The surface this binder covers is largely acidic: a helical stretch rich in aspartate and glutamate, beside loops that offer hydrophobic side chains and another aspartate. It belongs to SUKH-1, an SMI1/KNR4 family protein from Eubacteriales, and the binder is a nanobody. Every structure and binding outcome here is a computer prediction, with nothing measured at the bench.

Here is the target: MRSETIKLLKNLIDSTSSELNIHDYTGMTGLLSNDYRDFLNQYNGGEGNIGENTYLHLWNFEDIEELNDDYGSAEFLTDIILIGSDGGDAAYGINSKGKYIEVPFIGMDDDEVNVIAGDFDGFIEYLNNKQ

And here is the starting nanobody: EVQLVESGGGTVQPGGSLRLSCEVSGTGVYIPRVGWDRQAPGKQRELVATIVGENPPVYADSVKGRFAISRDKDKNTVYLEMNNLKPEDTAVYYCDVRFKDLITGERYNSWGQGTQVTVSS

Predicted complex (target, then binder):
Amino acid sequence: MRSETIKLLKNLIDSTSSELNIHDYTGMTGLLSNDYRDFLNQYNGGEGNIGENTYLHLWNFEDIEELNDDYGSAEFLTDIILIGSDGGDAAYGINSKGKYIEVPFIGMDDDEVNVIAGDFDGFIEYLNNKQ
Amino acid sequence: EVQLVESGGGTVQPGGSLRLSCEVSGTGVYIPRVGWDRQAPGKQRELVATIVGENPPVYADSVKGRFAISRDKDKNTVYLEMNNLKPEDTAVYYCDVRFKDLITGERYNSWGQGTQVTVSS
Repeated sequence: MRSETIKLLKNLIDSTSSELNIHDYTGMTGLLSNDYRDFLNQYNGGEGNIGENTYLHLWNFEDIEELNDDYGSAEFLTDIILIGSDGGDAAYGINSKGKYIEVPFIGMDDDEVNVIAGDFDGFIEYLNNKQ
Repeated sequence: EVQLVESGGGTVQPGGSLRLSCEVSGTGVYIPRVGWDRQAPGKQRELVATIVGENPPVYADSVKGRFAISRDKDKNTVYLEMNNLKPEDTAVYYCDVRFKDLITGERYNSWGQGTQVTVSS
């Protein structure tokens, strides 16, 4: 994770425990990319503003599988795990290629998926520049 | 098994307001998701508002800023406050829940019978 990414995440990660989080990535969480697993092992999610216009809520590891099941994401999306939201109508997730995606919660469908970044640093940069 | 009873529908003029209620009954269940669908004549059923867990409510673009979903866990009741109603809001509105059986852990979706909302112009 680049130092610029850490700066952009400061408000989000200041609200989480700094304790080491070693997780087993099984079941649906097996779809999580290696760089996102590194993030979760260190900060275990968080929420806050990214840039001037974007709120980001990244779910705790313990909640990810349950929230995907509660939203029913597997009923609408193929090989995508949701990881959080903008605090509103946009969901964020990771596809089977480790790419970061944006999709609406309402009308959720493979056809509505937008690939927005190739890695976690790119994902945070995208959100920082989002209007 | 969960039972859902919608109420509060009716006929209003454009710009009017309605409050829908959905009473949820059942024992031995947890209800992680509540919401409202609608189905207009000749159209597919669409989700218009939902609440999942402790997350903020989510709305369809067509109703955002006009509709407000809320949940009273003490009364096991889901509400949809509909303001500034438009003719295109005319539909049957269905309470939509996903519940989890506390003994088996199995999850099920359930819908009510629906309540008609008509916005006449």

Numbering runs sequentially along each chain, not by an antibody scheme. The nanobody's CDR1 and CDR3 face the target's Glu66, Asp69, Asp70 and Glu75, while CDR2 reaches across the target's Tyr71, Asp89, Phe105 and Ile106. We compare each mutant with the current lead, initially this starting design.

We begin with R33N+N109Y, which is predicted to destabilize the complex severely. In CDR1, Arg33 hydrogen-bonds to the target backbone at Asp70 and Tyr71, while Asn109 in CDR3 only grazes Glu75. Asparagine may be too short to replace that arginine, but the mutant cannot be placed reliably, so its contacts are unknown.

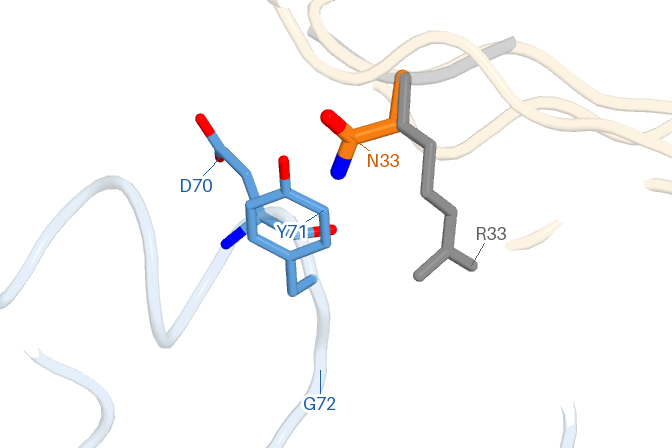
R33N is laid onto the earlier pose near Asp70, Tyr71 and Gly72, with the old side chain gray, the new one orange and target residues blue. Only one of the repeated predictions is pictured each time, with dashes for its possible hydrogen bonds; only those that persist from model to model count as bonds in the text.

R98Y+R107Y scores far below the current lead. Both edits remove CDR3 arginines: Arg98 pairs with the target's Glu75 and bonds to the Asp69 backbone, and Arg107 pairs with Glu66, Asp69 and Asp70. No dependable pose emerges. Losing both charges may be too costly, though either edit could dominate.

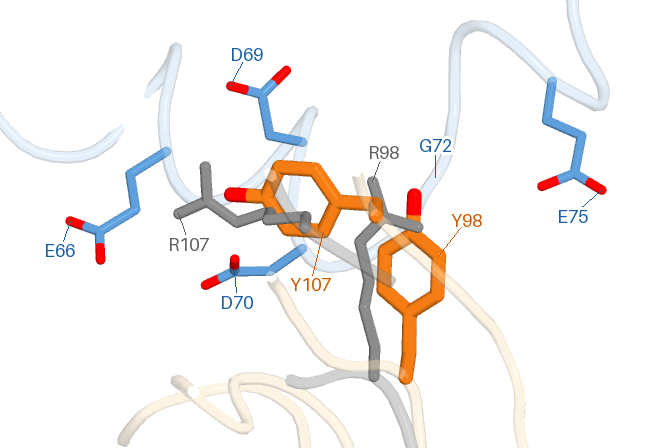
R98Y+R107Y is shown with the target's Glu66, Asp69, Asp70 and Glu75.

With Y30L+Y59R, the modelled interaction gets much weaker. Tyr30 in CDR1 merely brushes the target's Glu66, and Tyr59 in CDR2 bonds to Asp89 through its backbone, which arginine could also do. These contacts do not explain why the mutant lacks a reliable pose.

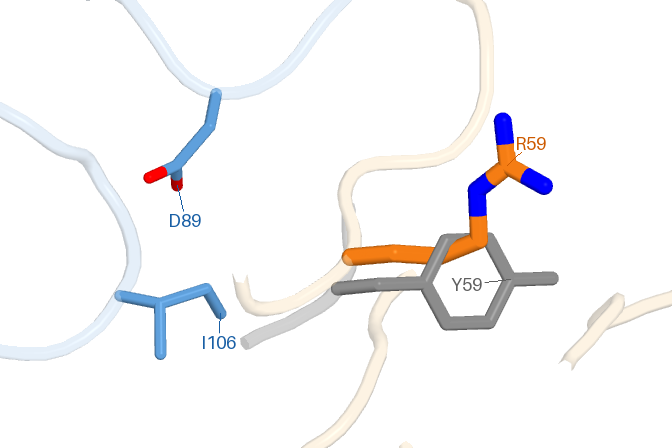
Y59R appears beside the target's Asp89 and Ile106.

P56H+R107H scores far lower than the current lead, and its placement is uncertain. Pro56 in CDR2 hardly meets the target's Gly87, whereas Arg107 sits among carboxylates. Histidine, shorter and mostly neutral, probably cannot keep those salt bridges, and replacing proline may also loosen CDR2.

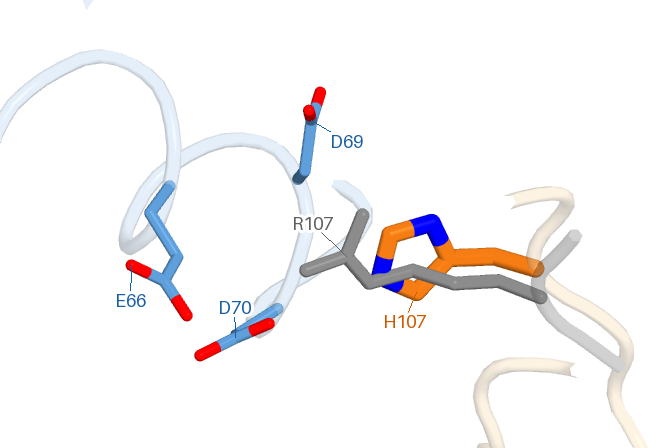
R107H is drawn with the target's Glu66, Asp69 and Asp70.

R33N+R98N is predicted to destabilize the complex greatly. Both binder arginines donate hydrogen bonds to the target backbone, and without them there is no trustworthy pose. Asparagine can donate too, but plausibly lacks the reach, and it brings no charge for the target's Glu75.

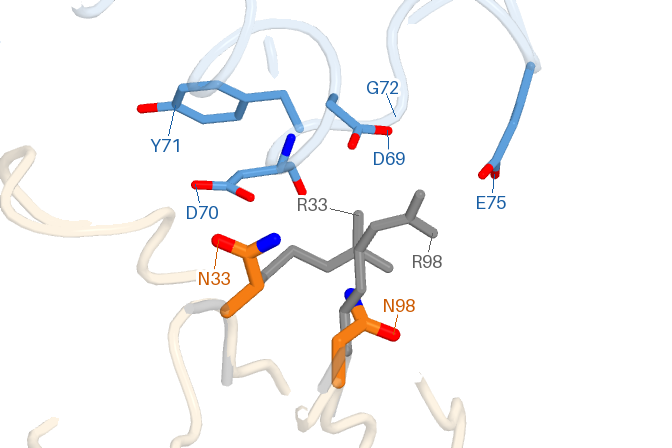
R33N+R98N is overlaid on the earlier pose by the target's Asp69, Asp70, Tyr71 and Glu75.

For N55F+R107D, predicted binding falls sharply. Asn55 in CDR2 gives up the amide that bonds to the target's Tyr71, and binder position 107 turns negative beside an acidic cluster. Repulsion is a likely cause, although we have no reliable structure to inspect.

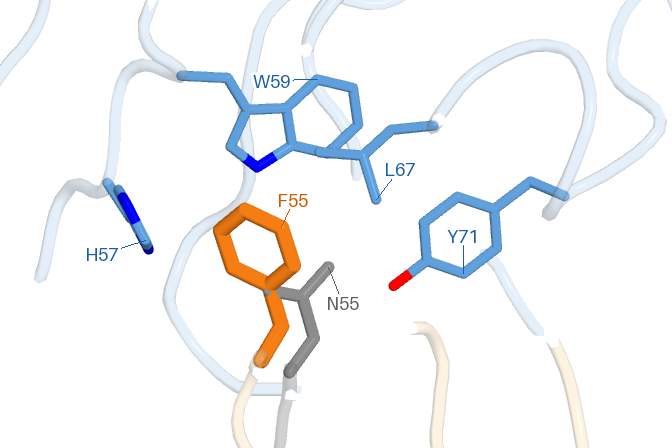
N55F is shown among the target's His57, Trp59, Leu67 and Tyr71.

Y30R+N55M scores above the starting design and becomes the current lead. Where tyrosine made only glancing contact, Arg30 forms salt bridges with the target's Glu66 and Asp70. Met55 trades the hydrogen bond to Tyr71 for packing against the target's His57, Trp59 and Leu67. Positive charge meets acid and a flexible nonpolar chain meets a hydrophobic patch, so either edit could be responsible.

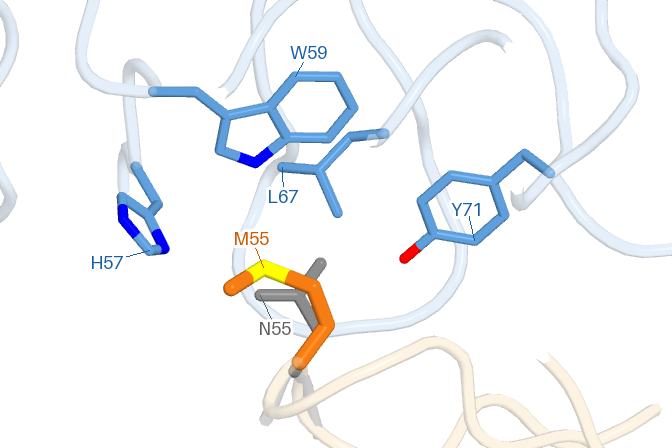
N55M is shown among the target's His57, Trp59, Leu67 and Tyr71.

Adding T50G+V52Q makes the modelled interaction far weaker. In CDR2, Thr50 only skims the target's Ile106, but Val52 rests against Asp70 and Tyr71. A longer, polar glutamine may fit poorly there, and glycine may slacken the backbone. The new contacts cannot be assigned.

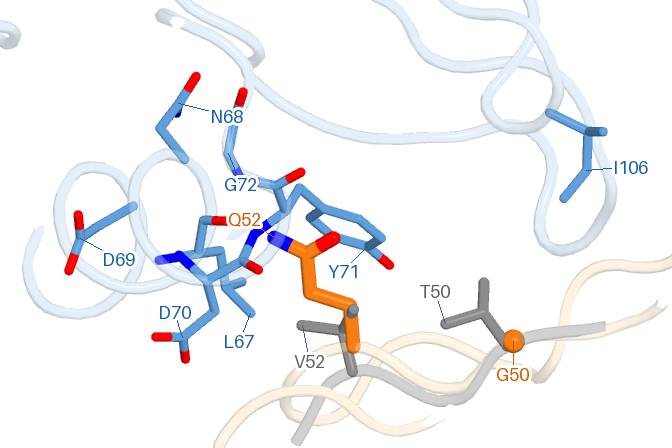
T50G+V52Q is laid onto the earlier pose near the target's Asp70, Tyr71 and Ile106.

P32K+K100Y is predicted to stabilize the complex, and both edits are carried forward. In CDR1, Lys32 keeps proline's packing against the target's Asp70 and adds a salt bridge to Glu66, which the binder's Arg30 relinquishes. In CDR3, Lys100 had paired with Asp69, while Tyr100 finds no lasting partner. The contacts suggest Lys32 as the helpful edit, without isolating it.

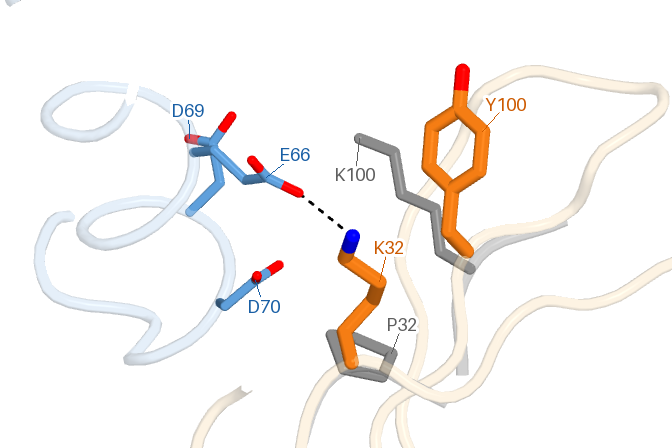
P32K+K100Y appears with the target's Glu66, Asp69 and Asp70.

V52R+R98H scores far below the current lead and yields no credible pose. Arginine may crowd the spot where Val52 meets the target's Asp70 and Tyr71, while histidine probably cannot reproduce the reach and charge of the binder's Arg98. Even on an acidic surface, where a positive charge sits seems to matter.

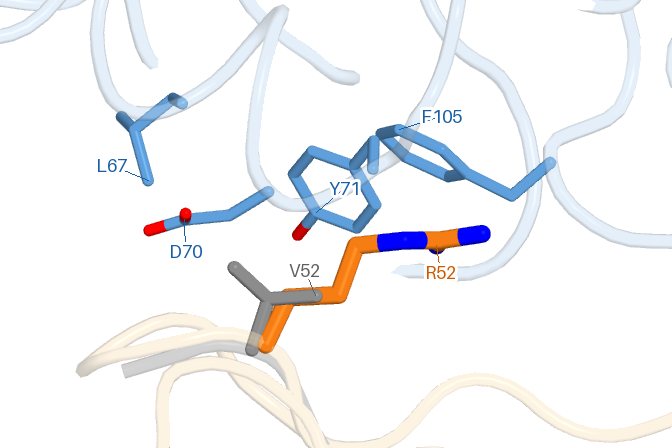
V52R is overlaid on the earlier pose by the target's Leu67, Asp70, Tyr71 and Phe105.

With K32P+V58Y, the predicted complex is much less stable, and its geometry is uncertain. Restoring proline removes the Lys32 salt bridge to the target's Glu66. Val58 in CDR2 nestles against the target's Asp89, Phe105 and Ile106. Since earlier leads tolerate Pro32, we might suspect the bulk of the tyrosine.

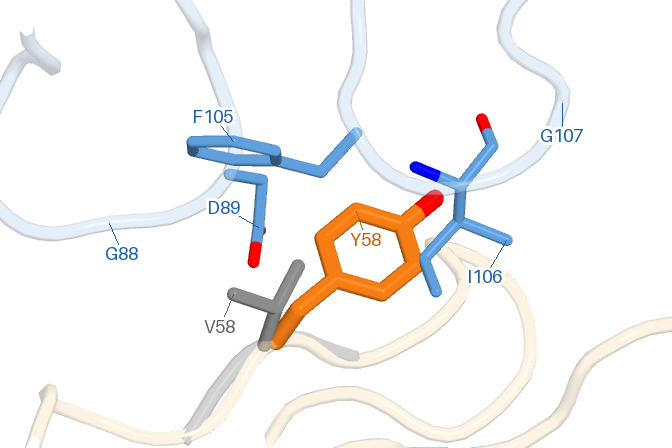
V58Y is placed on the earlier pose beside the target's Asp89, Phe105 and Ile106.

K32N+V58R weakens the modelled interaction drastically. Asparagine lacks the charge that Lys32 offers the target's Glu66. Arg58 could in principle pair with Asp89, but no convincing pose appears, perhaps because the target's Phe105 and Ile106 suit a compact, nonpolar neighbour like valine.

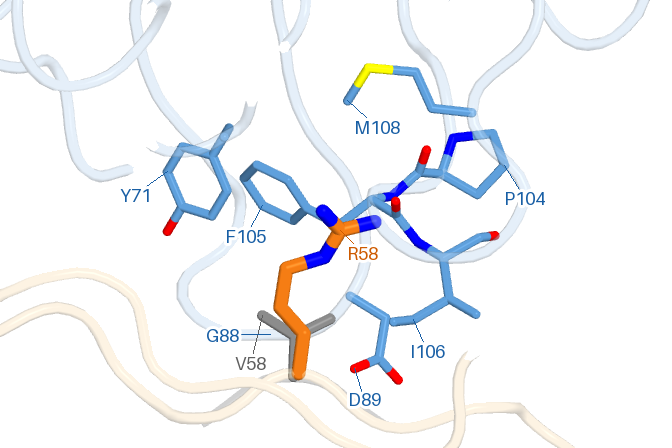
V58R is placed on the earlier pose beside the target's Tyr71, Asp89, Phe105 and Ile106.

K32P+V52F scores far beneath the current lead, with no reliable placement. The lysine that pairs with the target's Glu66 is gone again, and a large ring replaces the valine against Asp70 and Tyr71. Phenylalanine is still hydrophobic, so any trouble at binder position 52 probably concerns size or shape.

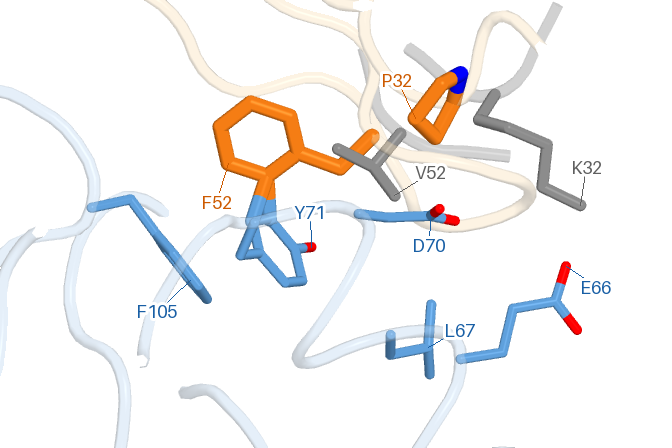
K32P+V52F is drawn with the target's Glu66, Leu67, Asp70, Tyr71 and Phe105.

With Y100K+R107Y, the modelled interaction gets stronger, and this mutant becomes the current lead. Neither residue at binder position 100 holds a steady contact. Arg107 had salt bridges to the target's Asp69 and Asp70; Tyr107 lies against both and hydrogen-bonds to Asp70.

Elsewhere, the binder's Lys32 gains a salt bridge to Asp70, and Arg98 swaps packing against that residue for a bond to its backbone. Arg33 loses its own bond to that backbone, and Tyr59 its bond to the target's Asp89. Position 107 evidently need not be charged here, which suggests that R98Y+R107Y suffers mainly from losing Arg98, although the backgrounds differ.

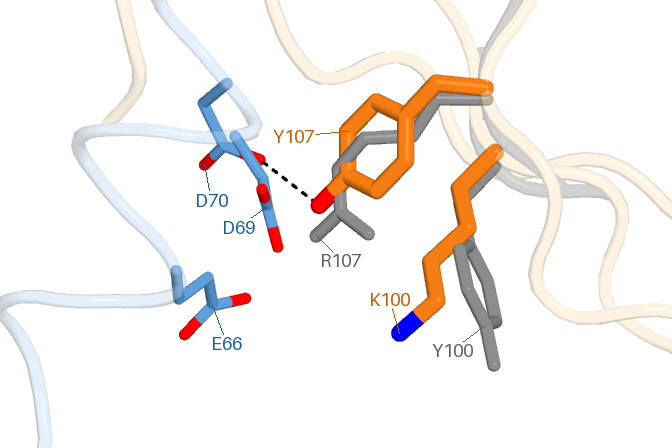
Y100K+R107Y appears with the target's Glu66, Asp69 and Asp70.

R33G+Y107T is predicted to destabilize the complex substantially. Gly33 loses arginine's hydrogen bond to the target's Tyr71 backbone. Thr107 touches and bonds to Asp69 but gives up Asp70. The binder's Tyr59 regains its bond to Asp89, and Arg98 its packing against Asp70, apparently without making up the difference.

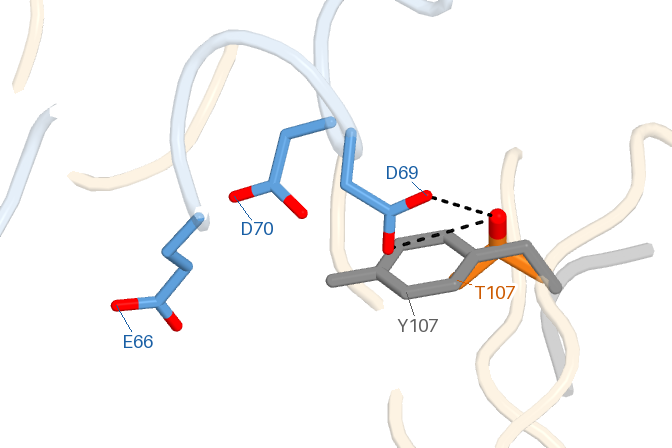
Y107T is shown with the target's Glu66, Asp69 and Asp70.

R33Y+V52I scores far below the current lead, and its contacts cannot be trusted. Tyrosine probably cannot mimic the Arg33 bond to the target's Tyr71 backbone. Isoleucine adds just one carbon to Val52, but we cannot assume that is harmless.

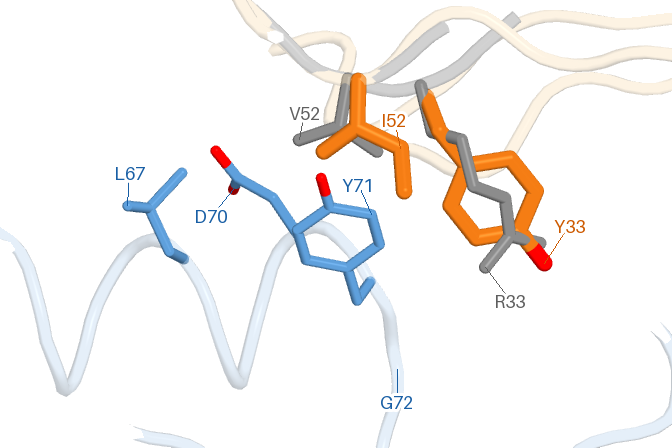
R33Y+V52I is overlaid on the earlier pose near the target's Leu67, Asp70 and Tyr71.

The best design overall carries Y30R+P32K+N55M+R107Y, with position 100 back to lysine. It scores far above the start, with a confidently predicted interface.

Its sequence is: EVQLVESGGGTVQPGGSLRLSCEVSGTGVRIKRVGWDRQAPGKQRELVATIVGEMPPVYADSVKGRFAISRDKDKNTVYLEMNNLKPEDTAVYYCDVRFKDLITGEYYNSWGQGTQVTVSS

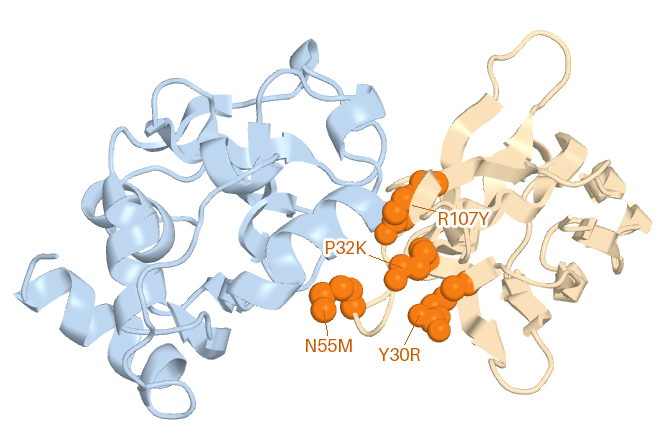
The whole final complex shows the target in pale blue, the binder in pale orange and side chains that differ from the start as orange spheres.

So what does this target want? Along its acidic helical stretch, the predictions favor long, positive binder side chains: Lys32 for Glu66 and Asp70, Arg33 for the Tyr71 backbone, and Arg98 for Glu75 and the backbone of Asp69 and Asp70. The binder's Tyr107 adds packing and a hydrogen bond, and Asn109 bonds to Glu75. Arg30 is retained, but is not among the final contacts.

Beside that stretch, they favor nonpolar side chains of modest size: Met55 against the target's His57, Val52 against Asp70 and Tyr71, and Val58 against Phe105 and Ile106. From the framework, Leu47 also meets Ile106, and Lys64 pairs with Asp89.

Because the edits come in pairs, these preferences remain inferences. With that caution, the predictions argue against replacing the binder's Arg33 or Arg98, enlarging its valines at 52 and 58, or pointing a negative charge at the target's acidic cluster.